# Minibinder variants against the repressor NicR

The target is NicR, a helix-turn-helix transcriptional repressor from Actinomycetes; the sequence used may be just one domain of it. Its binding site is almost entirely helical, with nonpolar patches set among charged side chains.

Target sequence: MTRLRARLRLEQASVTTGQTMSQLSVLGRIGDSGPVTASELAQAEHVRAQSIAETVTTLKKQGLVEARPDPADGRKSLLSVTSAGRQLIDSIVDVRGAWLARAIEQHVTPDEREILAQATEILSRVADSRSEPPTGESWRV

Starting minibinder, 70 residues: MSARQRRLRRLTPEQRAAYMVEGAKEAGAISFFASIPDPDDDSDEVLVRFLRGLLKKIRAMLARWREIDA

The predicted pose of the binder on its target:
Amino acid sequence: MTRLRARLRLEQASVTTGQTMSQLSVLGRIGDSGPVTASELAQAEHVRAQSIAETVTTLKKQGLVEARPDPADGRKSLLSVTSAGRQLIDSIVDVRGAWLARAIEQHVTPDEREILAQATEILSRVADSRSEPPTGESWRV
Amino acid sequence: MSARQRRLRRLTPEQRAAYMVEGAKEAGAISFFASIPDPDDDSDEVLVRFLRGLLKKIRAMLARWREIDA
């Protein structure tokens, strides 16, 4: 994982300037889950609300994120990516995705692609499982 | 072999890579590429988030490879 993570960061660097990894993480989550509030982001990122507020303020100053009043509570704001924020996300996805797709094409045979597909389906089910108590089992903290 | 399959097999390597990336975007794998954790951040939540995004991306690309390989 460390080597793959480092290589993907290298590919990303060709299209990003001035953003920290935390800023890109929040931007991507707003892109995936928006419109969202800052408190929802803080919960999803497992950080303090003040840290999210600082990151969102920076992303808004960069023109990558915008806020609109929440129809259900006009004192809250809903965060969305702007078209500039979408363009930055797409550039990152294109560069890192193109590298990964070419690496799979060059190093993974068709038979191995099928094995990998089955493995990723299994791992995704495991990763997507929620911590709900099974019926009839006692699970304690 | 279908006409669609013949068209897909004629793509250049760069065009095939773009086709696979499009599949990952449609599958909602954007957060994987925007949220690579810093090397100094070893939290389990950050690692799990990275792995989920990576797995979504790979699954979406491999689904498109099946169209070409079939």
């Amino acid at each position: 994982m460390t080597r793959l993570r480092a290589r993907l960061r290298l590919e990303q660097a060709s299209v990003t300037t001035g953003q920290t990894m935390s800023q890109l993480s929040v931007l991507g989550r707003i892109g995936d889950s928006g419109p969202v509030t800052a408190s929802e982001l803080a919960q999803a990122e497992h950080v303090r609300a003040q840290s999210i507020a600082e990151t969102v303020t920076t992303l808004k100053k960069q023109g990558l994120v915008e806020a609109r009043p929440d129809p259900a509570d006009g004192r809250k704001s809903l965060l969305s990516v702007t078209s500039a924020g979408r363009q930055l996300i797409d550039s990152i996805v294109d560069v890192r995705g193109a590298w990964l797709a070419r690496a799979i094409e060059q190093h993974v045979t068709p038979d191995e692609r099928e094995i990998l597909a089955q493995a990723t389906e299994i791992l995704s089910r495991v990763a997507d499982s929620r911590s709900e108590p099974p019926t009839g089992e006692s699970w304690r903290v | 072999m279908s006409a669609r399959q013949r068209r897909l097999r004629r793509l250049t390597p760069e065009q095939r890579a773009a086709y696979m990336v499009e599949g990952a975007k449609e599958a909602g794998a954007i957060s994987f590429f925007a949220s690579i954790p810093d090397p100094d951040d070893d939290s389990d939540e950050v690692l799990v988030r990275f792995l989920r995004g990576l797995l979504k991306k790979i699954r979406a690309m491999l689904a498109r490879w099946r169209e070409i390989d079939a």

All structures and effects on binding are a model's predictions, plausible but not measured. Each design makes one replacement in the incumbent, the best binder so far.

## The C-terminal end of helix 4

With W65L, near the end of binder helix 4, predicted affinity is higher. Leucine lies against target E105 and R113 just as tryptophan does, so the large ring appears unnecessary. Elsewhere, binder M61 reaches target I104, and binder E45 gains a hydrogen bond to target H46. This design becomes the incumbent.

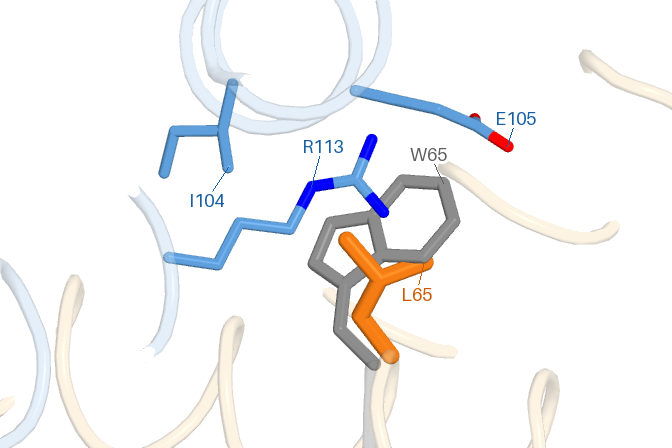
W65L beside target I104, E105 and R113, with the old side chain gray, the new one orange and target residues blue. Only one of the repeated predictions is pictured each time, with dashes for its possible hydrogen bonds; some don't hold up in repeat predictions, and the text doesn't count them.

R66W, one position along, is predicted to bind far more weakly. The arginine forms a salt bridge with target E114, whereas the uncharged tryptophan finds no lasting partner. The binder shifts, and its I36 leaves target R5, L8 and R9, suggesting that the charge pair helps position the whole molecule. R66 stays.

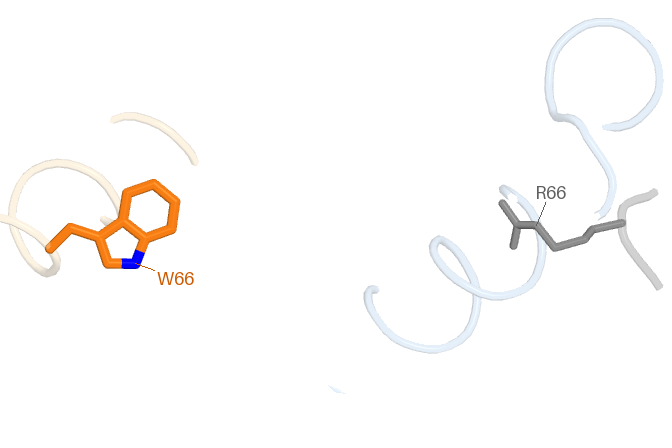
R66W, with the old binder overlaid on the new pose and no target residue near enough to draw.

## Helix 3, the loop and the middle of helix 4

A34L in helix 3 is inferior by the score. Alanine only grazes target S25 and R96, while leucine reaches target L27, G28 and I92. Fitting the larger side chain may carry a cost elsewhere, as binder R59 loses its contact with target T120. The alanine is retained.

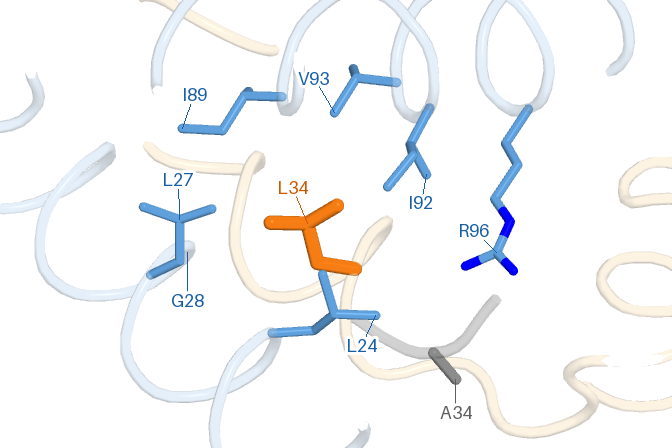
A34L among target L27, G28, I92 and R96, with the old binder overlaid on the new pose.

R52V in helix 4 leaves predicted affinity about the same. Arginine hydrogen-bonds to the backbone of target A127 and pairs with target D128; valine gives up both bonds and rests against target A127 and W139. Nonpolar contact may offset the polar losses, and the incumbent stands.

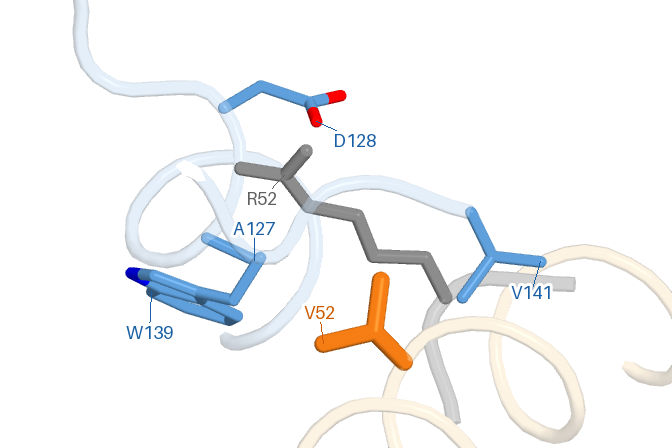
R52V near target A127, D128, W139 and V141.

I36Y, in the loop after helix 3, is about as likely to bind as the incumbent, by the model. Both side chains touch target L8, R9 and R96, with tyrosine exchanging target R5 for M21. The spot seems to accept a ring without rewarding it, so isoleucine remains.

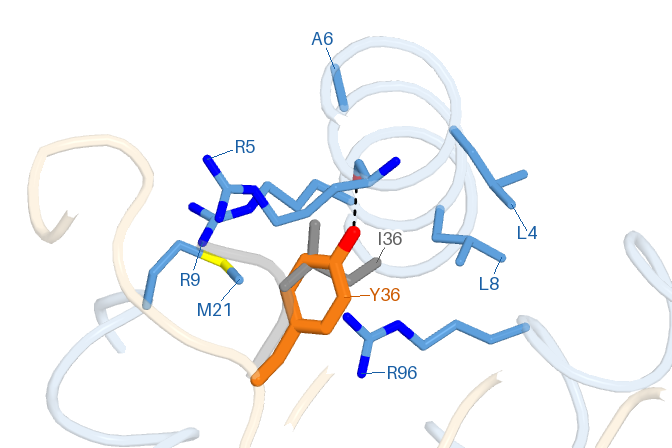
I36Y with target R5, L8, R9, M21 and R96.

Predicted affinity is lower with L55E in helix 4. Leucine sits against target T120 and L123, whereas glutamate meets target T120 and S124. A carboxylate is probably a poor substitute for the hydrophobic contact between two leucines, and the replacement is dropped.

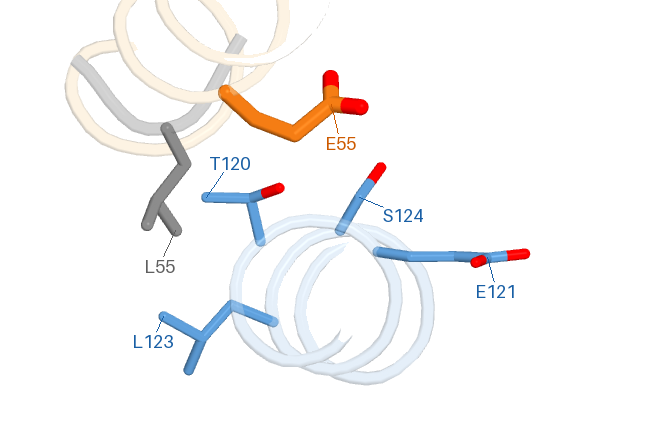
L55E facing target T120, E121, L123 and S124.

## The surface around target A101

M20I in binder helix 2 is far less likely to bind, by the model. Either residue touches target A101, and the one contact lost is between binder M61 and target I104. Branched isoleucine may fit less easily than flexible methionine, but the contacts hardly explain so large a drop. M20 stays.

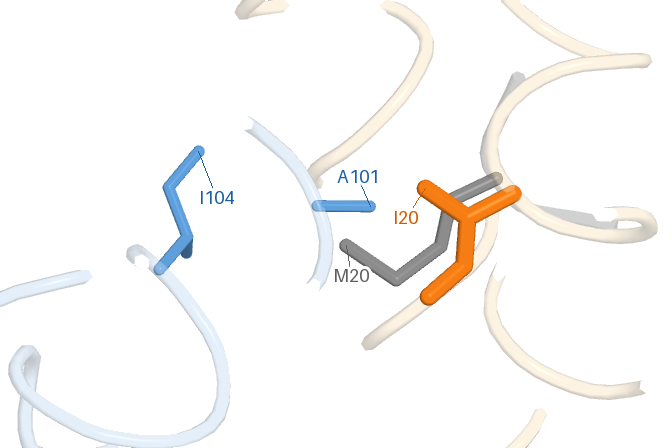
M20I next to target A101 and I104.

M61F in helix 4 gives much lower predicted affinity. Methionine lies across target G97, L100, A101 and I104, while phenylalanine holds no consistent contact. The binder moves, and its I36 parts from target R5, L8 and R9. The rigid ring is presumably too bulky here, and the incumbent is unchanged.

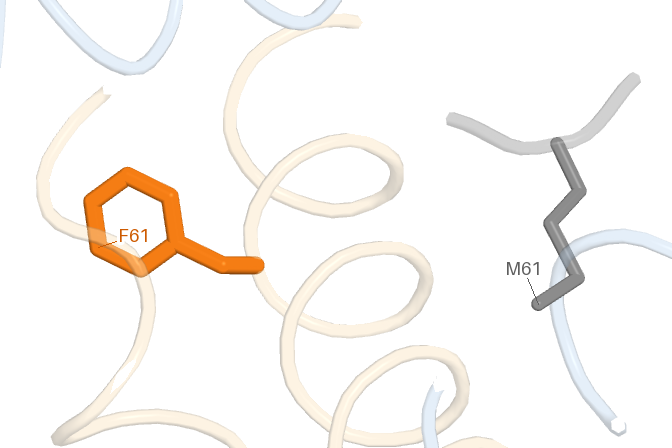
M61F, with the old binder superimposed on the new pose and no target residue within drawing range.

## Along helix 4

D44P, at the beginning of helix 4, is predicted to bind more tightly. Neither residue has a stable contact with the target, so the effect looks indirect; proline often suits a helix's first turn and may steady the adjoining loop. Binder I36 gains a backbone hydrogen bond to target R9, and binder V21 and F33 reach target A98 and L8 respectively, although contacts with target H46 and M1 are lost. The new incumbent carries W65L and D44P.

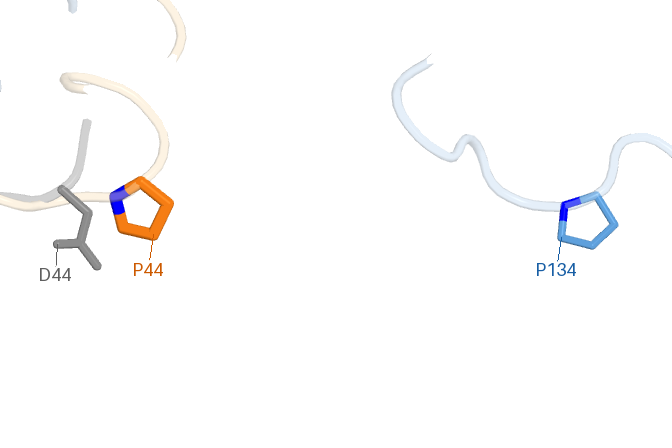
D44P with target P134.

The L62Y design is far inferior by the score. Leucine nestles against target R113, L116 and A117. Tyrosine keeps the first but trades the other two for target I104 and V108, and binder R52 loses its hydrogen bond to target A127. The longer, polar-tipped ring probably cannot occupy the same space, and L62 is kept.

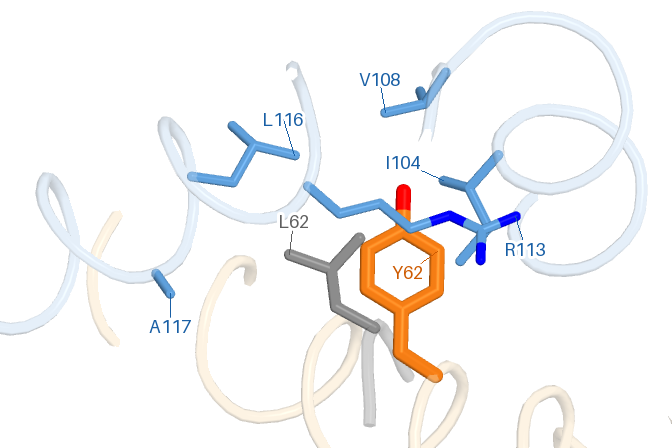
L62Y among target I104, V108, R113, L116 and A117.

K57A makes the design more likely to bind, by the model. Lysine has no regular partner on the target, and alanine only brushes target L100. Removing a long charged chain may let the neighbors settle: binder K25 gains a salt bridge to target D90, binder A29 a backbone hydrogen bond to target D32, and binder I30 a contact with target G28. The contacts recently gained by binder V21 and F33 lapse. K57A joins W65L and D44P in the incumbent.

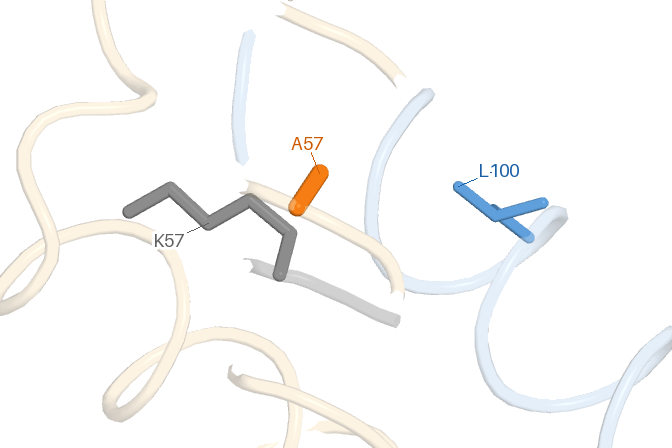
K57A beside target L100.

## The loop and its flanking helices

D38P in the loop produces no clear change in predicted affinity. Aspartate makes a backbone hydrogen bond to target R5, while proline only skims target R5 and R9, and binder P39 loses contact with both. A stiffer loop might compensate for these losses. The replacement is not carried forward.

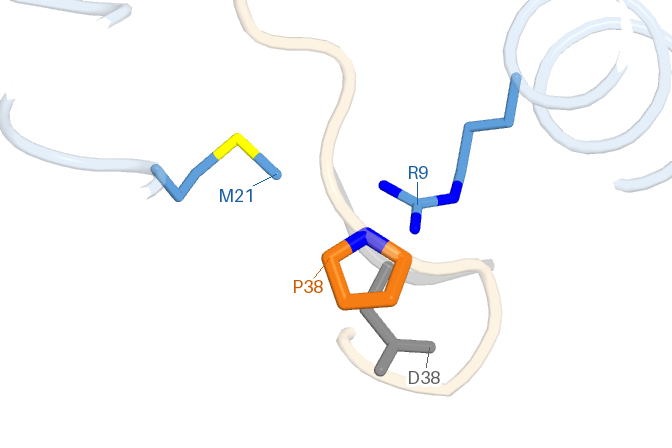
D38P near target R9 and M21.

F33N in helix 3 is predicted to bind much more weakly. Phenylalanine covers target V93, R96, G97 and L100, and makes a backbone hydrogen bond to that arginine. Asparagine instead bonds to target R29 and D32 as the binder changes position. The new polar contacts apparently cannot replace the ring's nonpolar packing, so F33 stays.

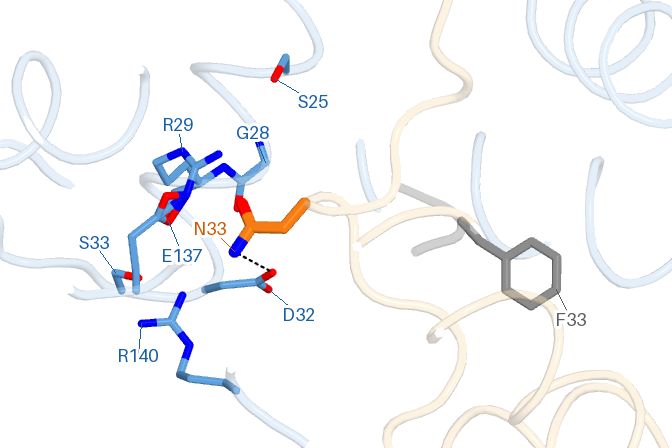
F33N near target S25, G28, R29 and D32, with the old binder overlaid on the new pose.

R59S in helix 4 is roughly level with the incumbent by the score. Arginine's hydrogen bond to target S124 disappears, and serine makes only glancing contact with target T120. That bond seems to contribute little, but with no gain the incumbent keeps R59.

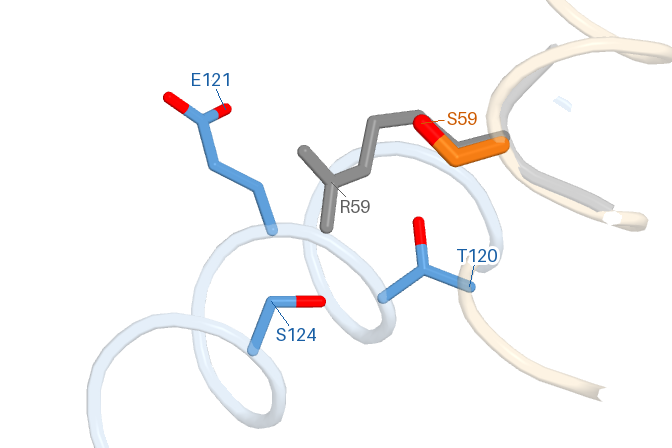
R59S opposite target T120, E121 and S124.

With F33S in helix 3, predicted affinity is far lower. Serine retains the contact with target V93 and the backbone hydrogen bond to target R96, but no longer covers target G97 or L100. Binder K25, A29 and I30 also lose contacts. As with asparagine, a small polar side chain seems unable to stand in for the ring, and the design is set aside.

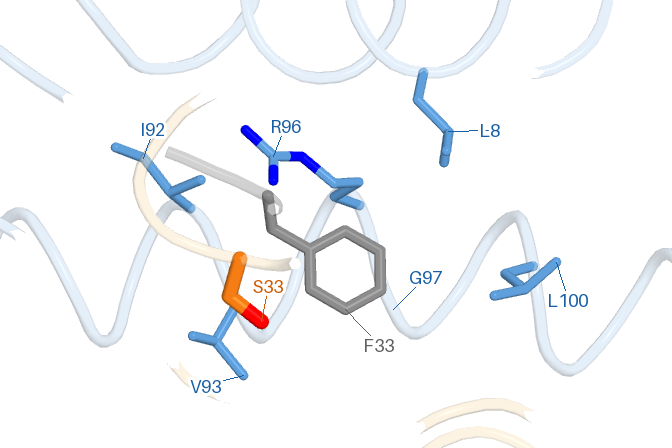
F33S with target V93, R96, G97 and L100.

M61T in helix 4 is predicted to bind about as tightly as the incumbent. Threonine keeps target A101 and I104 but gives up target G97 and L100. Taken with M61F, this suggests that the position tolerates a smaller side chain much better than a bulkier one. Methionine is retained.

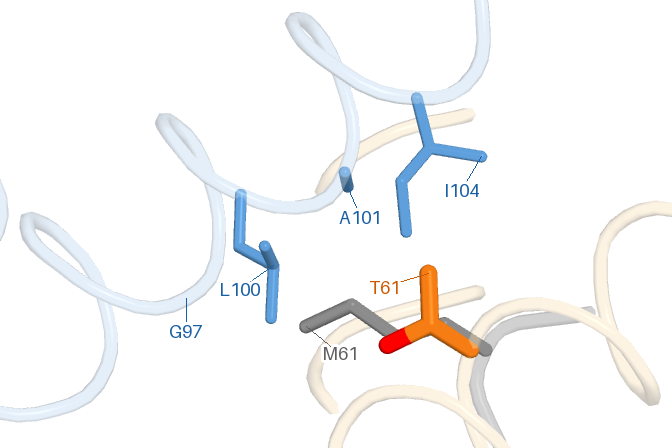
M61T against target G97, L100, A101 and I104.

## The whole interface

The best design of the series carries D44P, K57A and W65L. Its predicted affinity is far higher than that of the starting binder, and its interface is modelled with confidence.

Final sequence: MSARQRRLRRLTPEQRAAYMVEGAKEAGAISFFASIPDPDDDSPEVLVRFLRGLLKAIRAMLARLREIDA

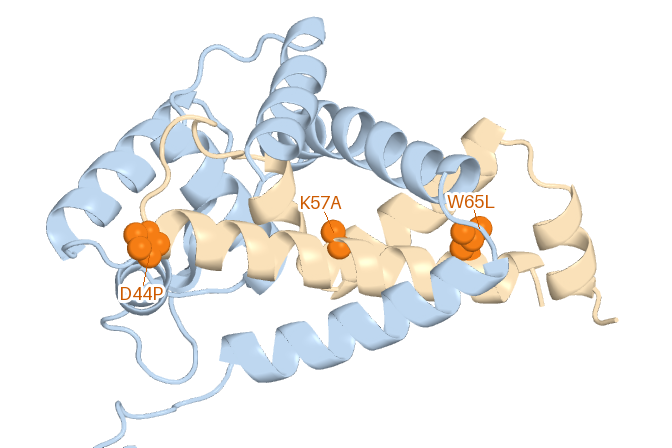
The final complex, with the target pale blue, the binder pale orange and the side chains from D44P, K57A and W65L as orange spheres.

The predictions favor a binder that lays well-fitted nonpolar side chains along NicR's helices. On the binder, that means phenylalanine at 33 over target V93 to L100, methionine at 20 against target A101, and leucines at 55 and 62 against target L123 and L116 respectively. Binder position 61 takes methionine or threonine, and arginine at 66 supplies a charge partner for target E114.

The predictions also favor leucine over tryptophan at binder position 65, along with proline at 44 and alanine at 57, both of which seem to act indirectly. Binder positions 36, 38, 52 and 59 each tolerate the one alternative tried. The changes to avoid in the binder, by the model, are small polar residues at 33, isoleucine at 20, leucine at 34, glutamate at 55, and bulky aromatic rings at 61, 62 or 66.